# Nanobody mutations at a loop and helix site on PhnG

A proline in the middle of a proline-rich loop is the landmark of this site on PhnG, a phosphonate C-P lyase system protein from Chromobacteriaceae. The starting design, a 112-residue nanobody, lay against that loop and the neighbouring helices. All structures and binding outcomes here were computed, not measured.

Target sequence: MDTSTRQRCLSVLANSPIERLLELLPPALPPAPRWLRRAETGLMMLQGRSGGTGARFNLGEISVSRASCQIGDHIGHGWVRGGDGRHAELIAQADALLQDPARRDVLIREWISPLETELAERRAARSREAAASKVEFFTMVRGE

Starting nanobody: EVQLVESGGGLVQAGGSLRLSCVASGITFTNYYMAWYRQPPGNERDWVATISKRETAYADSVKGRFTVSRDNAKNTLYLQMNSLEPEDTATYYCWDVRNQIWGQGTLVTVSS

A model of the two together, with the target as the first chain:
């Protein structure tokens, strides 16, 4: 699977609430994962950029959660903002499964695409209301 | 803290039946996405059955013989296993998809 498609799928999963992931998850489940890394929550420094000056400044710290697992011959990685390690672990499992040709197309069609549609509708509703200010962020993983 | 405890395993002859239970604590059961897995001796843990808010699903090897159900008032997940075969011998685990936790397992042995 190419990197662009993988990143798009993982972005959909990370930006969907875990309750929506579970609601739409196909009920035929994969073999149990072998955990290489159970979820860890760390801190990441948020930085912003002032307008015309371009200067960077710290906005604060956010929690991030990461996990890694193996299903069959594929290693999956999950990453999500916040302290919900179970969300990161679900994404790690999804990433491993998306690398399996036998499971990929079904997961995209039956799980990822419906979630992506919901996400797109939510974003479209926000765009219709008003233009939003944007702040560019750089990340720094604490303790690395 | 979420805990899962399986029970109901034992020794049974081929063609027999068993009912497994999984009692959950530390969560609200009404929105549960729960599954049964099994680990045959010397093998990986394989999916058996799922129950979600809306539907159930079964592995091909158990369709028509096994039934998953739940009792939300008792926070209990069940697996009714009928027409058991020696190939069903395994340690059976319940799995909470949201919390990514396993129970300790209950051993089912099916003799010829």
């Amino acid at each position: 699977m190419d990197t662009s498609t993988r990143q798009r799928c993982l972005s959909v999963l990370a930006n969907s609430p875990i309750e929506r992931l579970l609601e739409l998850l196909p009920p035929a489940l994969p073999p149990a994962p072998r955990w290489l890394r159970r979820a860890e929550t760390g801190l990441m420094m948020l930085q912003g950029r002032s307008g015309g000056t371009g200067a960077r400044f710290n906005l604060g710290e956010i929690s991030v959660s990461r996990a890694s697992c193996q299903i069959g011959d594929h290693i999956g990685h999950g990453w999500v903002r916040g302290g919900d390690g179970r969300h990161a672990e679900l994404i790690a499992q999804a990433d491993a499964l998306l690398q399996d040709p036998a499971r990929r197309d079904v997961l995209i069609r039956e799980w990822i695409s419906p979630l992506e549609t919901e996400l797109a509708e939510r974003r479209a509703a926000r765009s219709r209301e008003a233009a939003a200010s944007k702040v560019e962020f750089f990340t720094m993983v604490r303790g690395e | 803290e979420v805990q899962l405890v399986e029970s109901g395993g034992g020794l049974v002859q081929a063609g027999g039946s068993l009912r497994l239970s999984c009692v959950a604590s530390g969560i609200t059961f009404t929105n549960y996405y729960m599954a049964w897995y099994r680990q045959p001796p010397g093998n990986e843990r394989d999916w058996v059955a799922t129950i979600s808010k809306r539907e159930t699903a079964y592995a091909d090897s158990v369709k028509g013989r096994f039934t998953v159900s739940r009792d939300n008032a008792k926070n209990t997940l069940y697996l009714q296993m009928n027409s058991l075969e020696p190939e069903d011998t395994a340690t059976y685990y319940c799995w909470d998809v949201r919390n990514q936790i396993w129970g300790q397992g209950t051993l089912v042995t099916v003799s010829s």

Residues are numbered sequentially along each chain, not by an antibody scheme. Each step mutated the working design, meaning the best nanobody up to that point, and was compared with it.

## 1. Arginine 98 to valine

In the binder's CDR3, Arg98 lay against target Ile18 and Leu22 and formed a salt bridge with Glu19. Basically, valine pushed predicted binding neither up nor down, and arginine stayed. Val98 gave up those contacts and made a backbone hydrogen bond to target Arg86, suggesting that the salt bridge was dispensable.

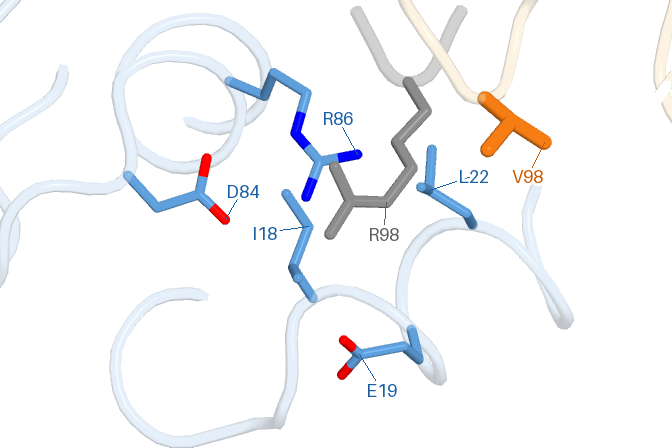
Arginine 98 to valine near target Ile18, Glu19, Leu22 and Arg86, with the old side chain gray, the new one orange and target residues blue. Here and below, any dashes link polar atoms that lie close in one sampled model; the discussion ignores those that don't recur across predictions.

## 2. Threonine 50 to valine

Thr50, in CDR2, hydrogen-bonded to the backbone of target Pro27 and touched both Pro27 and Leu29. Engineered into the working design, valine loosened predicted binding sharply. The variant had no reliable placement on the target. Valine has nearly threonine's shape but lacks its hydroxyl, so the lost hydrogen bond was the likely cause.

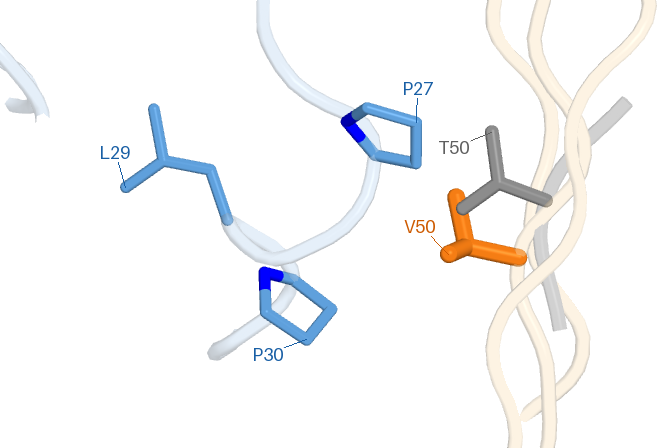
Threonine 50 to valine beside target Pro27, Leu29 and Pro30.

## 3. Alanine 35 to methionine

The binder's Ala35, in CDR1, only grazed target Leu29. The methionine variant seemed, in the prediction, to bind far less strongly than the working design. No dependable complex emerged. The longer side chain may have taken space that the target loop needed.

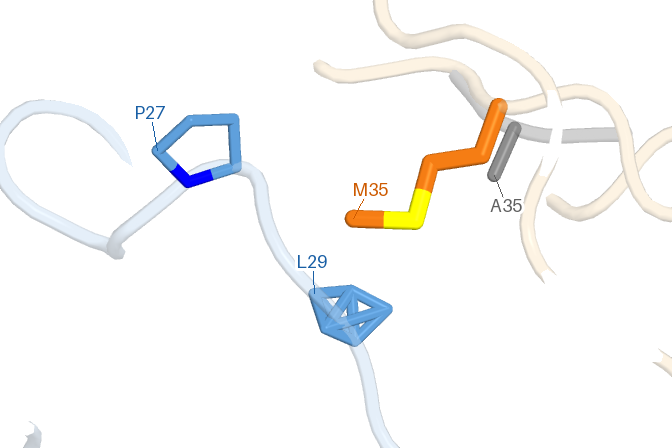
Alanine 35 to methionine near target Pro27 and Leu29.

## 4. Threonine 50 to tyrosine

This mutation put a ring where Thr50 met target Pro27 and Leu29. In this binder, tyrosine greatly reduced computed binding, and the docking became uncertain. Its hydroxyl sits much farther from the main chain than threonine's, probably too far out to make the same backbone bond.

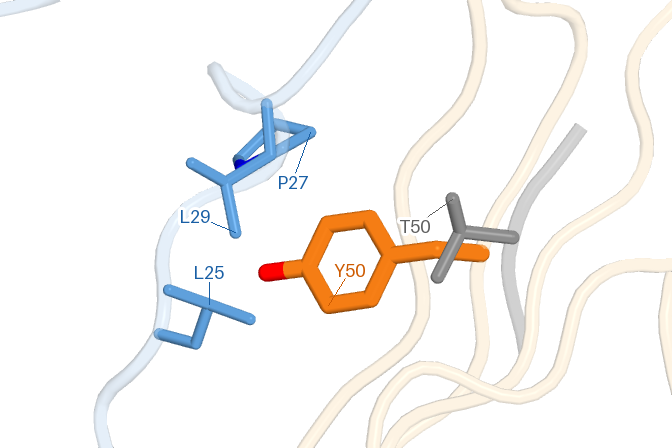
Threonine 50 to tyrosine with target Leu25, Pro27 and Leu29.

## 5. Alanine 35 to arginine

Ala35, with its faint contact to target Leu29, was exchanged for a long, charged residue. The mutation was classed as reducing predicted affinity. Arg35 touched target Pro27 and hydrogen-bonded to the Pro26 backbone, but binder Tyr33 lost its own bond to Pro26 and its contacts with Leu25 and Leu29. As with methionine, extra bulk appeared to disturb the fit.

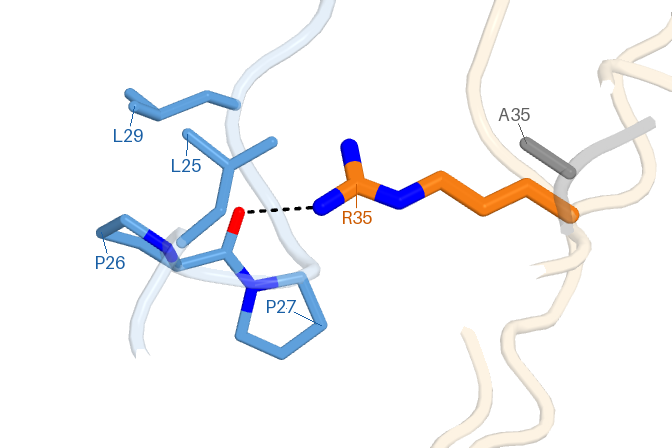
Alanine 35 to arginine among target Leu25, Pro26, Pro27 and Leu29.

## 6. Alanine 57 to methionine

Ala57, in CDR2, rested against target Pro27. I'd call methionine a heavy loser for predicted binding. The variant could not be placed with confidence, perhaps because the proline ring left room for little more than a methyl group.

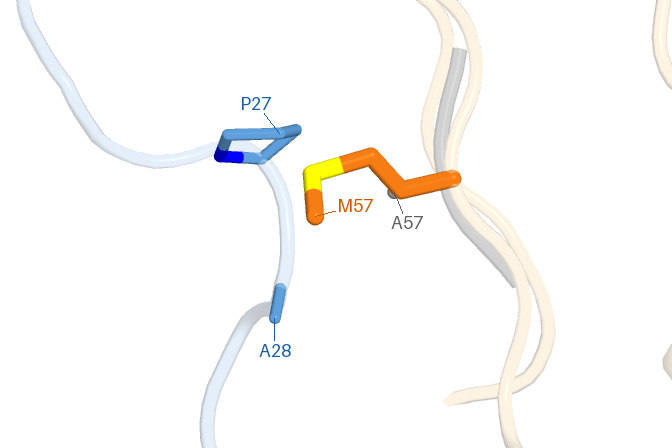
Alanine 57 to methionine, laid onto the earlier design's pose, beside target Pro27 and Ala28.

## 7. Threonine 50 to aspartate

Aspartate replaced the Thr50 side chain that bonded to the backbone of target Pro27. Basically, it pushed predicted binding downward. Asp50 still touched Pro27 but bonded to the backbone of Ala28 and Leu29 instead. Binder Tyr32 gained contact with target Leu22 and Glu23, while binder Tyr37 and Trp47 lost Leu29. A small polar residue apparently suited the position better than valine or tyrosine, though aspartate can only accept hydrogen bonds and could not copy threonine.

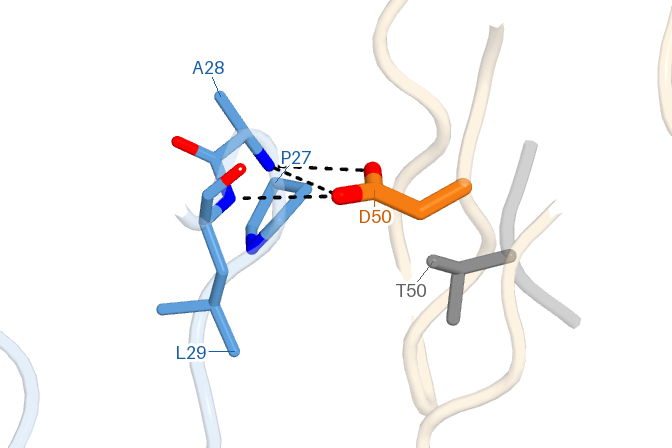
Threonine 50 to aspartate against target Pro27, Ala28 and Leu29.

## 8. Tryptophan 95 to glutamate

Trp95, at the base of CDR3, made only marginal contact with target Gln93. Introduced into the working design, glutamate severely loosened modelled binding. No trustworthy pose remained, and so slight a contact does not explain the loss. The ring may have supported the binder's own structure.

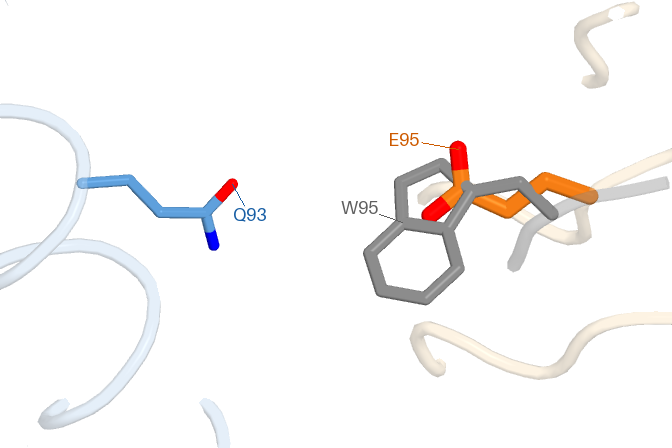
Tryptophan 95 to glutamate near target Gln93.

## 9. Arginine 98 to phenylalanine

An aromatic ring took the place of Arg98, which touched target Ile18 and Leu22 and paired with Glu19. This variant was predicted to bind less strongly than the working design. Phe98 lay against target Ile18 and Arg86, without the Leu22 contact or salt bridge. Valine had lost those too at no evident cost, so the ring itself may have fitted poorly.

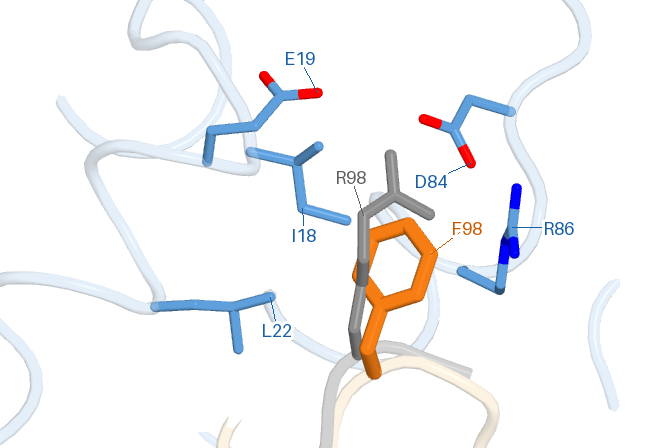
Arginine 98 to phenylalanine with target Ile18, Glu19, Leu22 and Arg86.

## 10. Glutamine 100 to asparagine

Gln100, in CDR3, touched target Arg86 and Glu89, hydrogen-bonded to Gln93 and made a backbone bond to Arg38. In this binder, asparagine boosted predicted binding, and the variant became the working design. Asn100 kept the Arg86 contact and hydrogen-bonded to Glu89, while binder Val97 gained a backbone bond to Arg86. The shorter amide may have let CDR3 settle better against this helix.

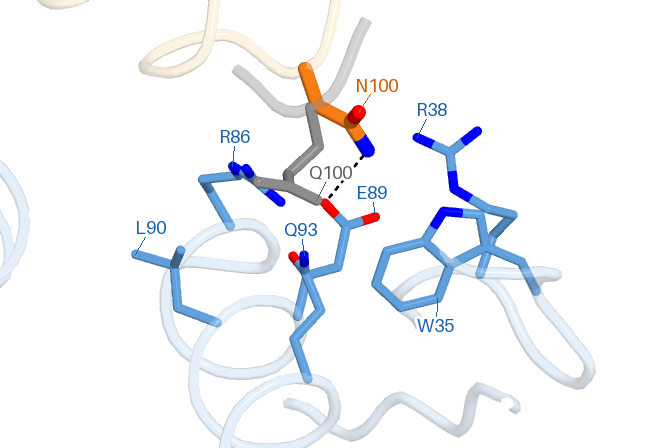
Glutamine 100 to asparagine among target Arg38, Arg86, Glu89 and Gln93.

## 11. Arginine 98 to tyrosine

With Asn100 in place, binder Arg98 touched target Leu22 and paired with Glu19. Tyrosine fell into the affinity-reducing class in the prediction. Tyr98 reached target Ile18, Leu22 and Arg86 and hydrogen-bonded to Arg86, but binder Val97 and Asn100 both lost their hold on that arginine. In this setting, the ring seemed to cost its neighbours more than it added.

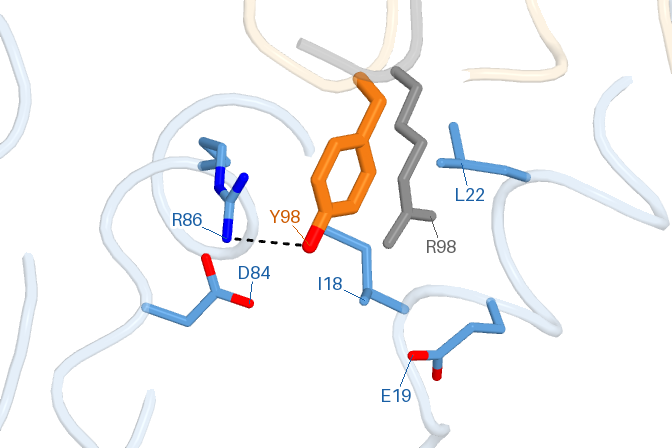
Arginine 98 to tyrosine near target Ile18, Glu19, Leu22 and Arg86.

## 12. Valine 97 to alanine

Val97, in CDR3, made a backbone hydrogen bond to target Arg86. I'd call alanine a winner for predicted binding, and it joined Asn100 in the working design. The backbone bond survived and binder Arg98 regained target Ile18, although binder Tyr33 lost a bond to the Leu25 backbone. Removing valine's branches may have eased crowding.

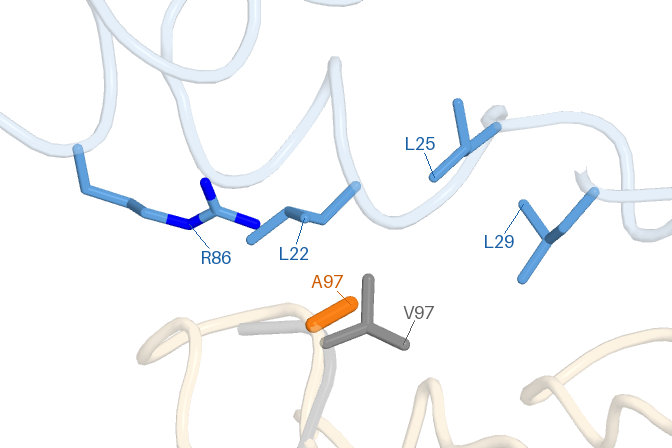
Valine 97 to alanine with target Leu22, Leu25, Leu29 and Arg86.

## 13. Asparagine 100 to tyrosine

The binder's Asn100 touched target Arg86 and hydrogen-bonded to Glu89. Basically, tyrosine drove computed binding steeply downward. It left no convincing arrangement of the two proteins. Together with the gain from shortening glutamine, this suggested a preference for a compact polar side chain.

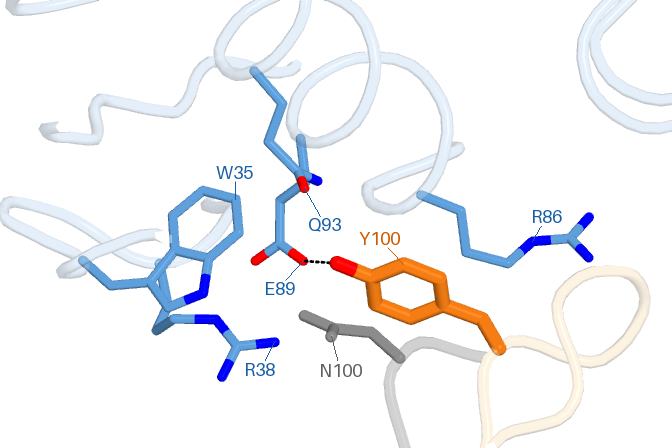
Asparagine 100 to tyrosine among target Arg38, Arg86, Glu89 and Gln93.

## 14. Asparagine 31 to histidine

Asn31, in CDR1, had no persistent contact with the target. Built into the working design, histidine roughly preserved predicted binding and was not carried forward. His31 made no lasting contact either, so the position probably lay outside the interface.

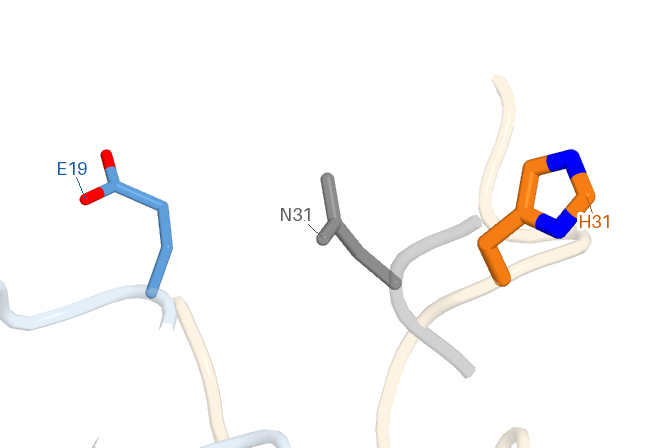
Asparagine 31 to histidine, shown with target Glu19.

## 15. Lysine 53 to tryptophan

In the working design, Lys53 of CDR2 formed a salt bridge with target Glu23. The tryptophan variant appeared, as modelled, to bind much less strongly. Trp53 bonded to the Glu23 backbone instead. CDR3 contacts shifted too: the backbone bond to target Arg86 passed from Ala97 to Arg98, and contacts with Ile18 and the one between Asn100 and Arg86 disappeared. Both the missing charge and the added bulk could have contributed.

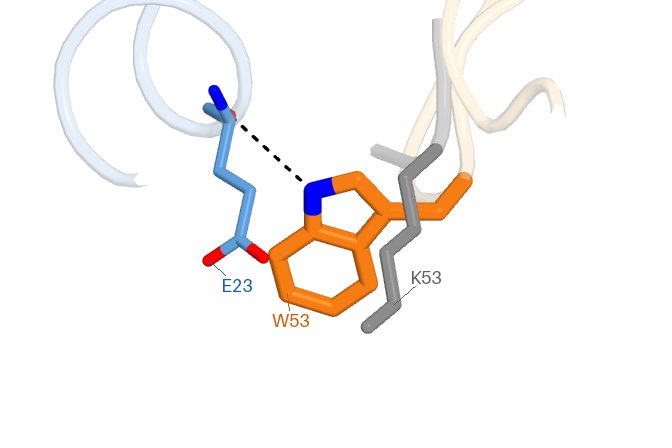
Lysine 53 to tryptophan beside target Glu23.

## 16. Alanine 57 to tryptophan

The largest side chain replaced Ala57 where it met target Pro27. In this binder, tryptophan cut expected binding drastically. As with methionine, no credible pose was found, strengthening the inference that space beside the proline was tight.

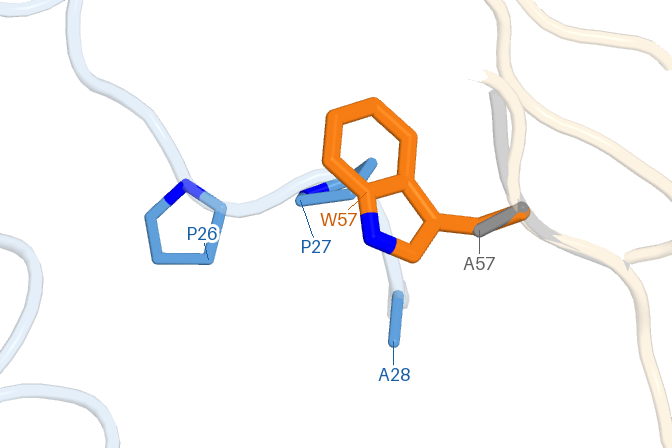
Alanine 57 to tryptophan, laid onto the earlier design's pose, near target Pro26, Pro27 and Ala28.

## 17. Arginine 98 to tyrosine

Now next to Ala97, binder Arg98 touched target Ile18 and Leu22 and formed its salt bridge with Glu19. Here tyrosine was classed as enhancing predicted affinity, and it entered the working design. Tyr98 lay against target Ile18, Glu19, Leu22 and Arg86, hydrogen-bonding to both Glu19 and Arg86. Binder Tyr33 and Ala97 gained contact with Leu22, and Asn100 made a backbone bond to Arg38, though Ala97 and Asn100 let go of Arg86.

The only sequence difference from step 11 was alanine at position 97. The smaller neighbour probably allowed the ring to sit where it could reach Glu19 as well as Arg86.

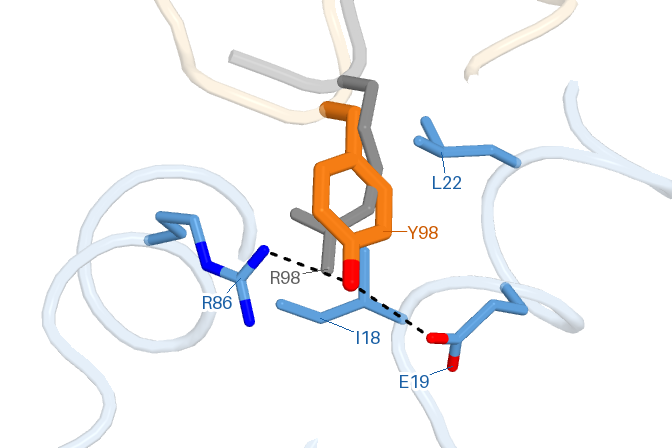
Arginine 98 to tyrosine among target Ile18, Glu19, Leu22 and Arg86.

## 18. Asparagine 99 to tryptophan

Asn99, in CDR3, just brushed target Arg86. I'd call tryptophan neutral for predicted binding, and asparagine stayed. Trp99 lay against Arg86, while binder Lys53 lost its salt bridge with target Glu23. These changes may have cancelled out, or neither mattered much.

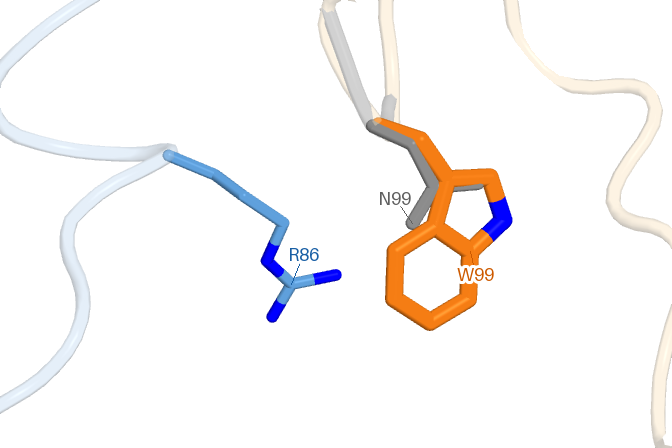
Asparagine 99 to tryptophan beside target Arg86.

## The resulting design

The best design came from step 17 and carried glutamine 100 to asparagine, valine 97 to alanine and arginine 98 to tyrosine, all in CDR3. It was predicted to bind far better than the starting nanobody, with a confidently modelled interface.

Final nanobody: EVQLVESGGGLVQAGGSLRLSCVASGITFTNYYMAWYRQPPGNERDWVATISKRETAYADSVKGRFTVSRDNAKNTLYLQMNSLEPEDTATYYCWDAYNNIWGQGTLVTVSS

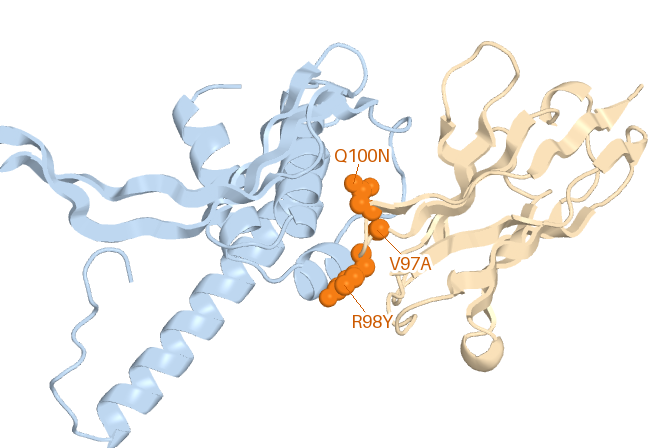
The whole final complex, with the target pale blue, the binder pale orange and side chains that differ from the start as orange spheres.

## What this target wants from a binder

Along the target loop from Leu25 to Ala32, the predictions favored the starting residues. Binder Tyr33, Tyr37, Trp47, Trp95 and Trp102 supplied aromatic surface, and Tyr33, Tyr37, Arg45 and Thr50 hydrogen-bonded to the loop's backbone. Of these, only Thr50 and Trp95 were mutated, and both looked worth keeping. Position 50 seemed to need a short side chain with a hydroxyl, and positions 35 and 57 did best as alanine.

Against the target helices, the predictions favored alanine at binder position 97, tyrosine at 98 to span Ile18, Glu19, Leu22 and Arg86, and a short amide at 100 facing Glu89. Lysine at 53 suited target Glu23, while positions 31 and 99 each tolerated the mutation tried.

They argued against bulky residues at 35, 50, 53, 57 and 100, against glutamate at 95, and against an aromatic ring at 98 while valine remained at 97.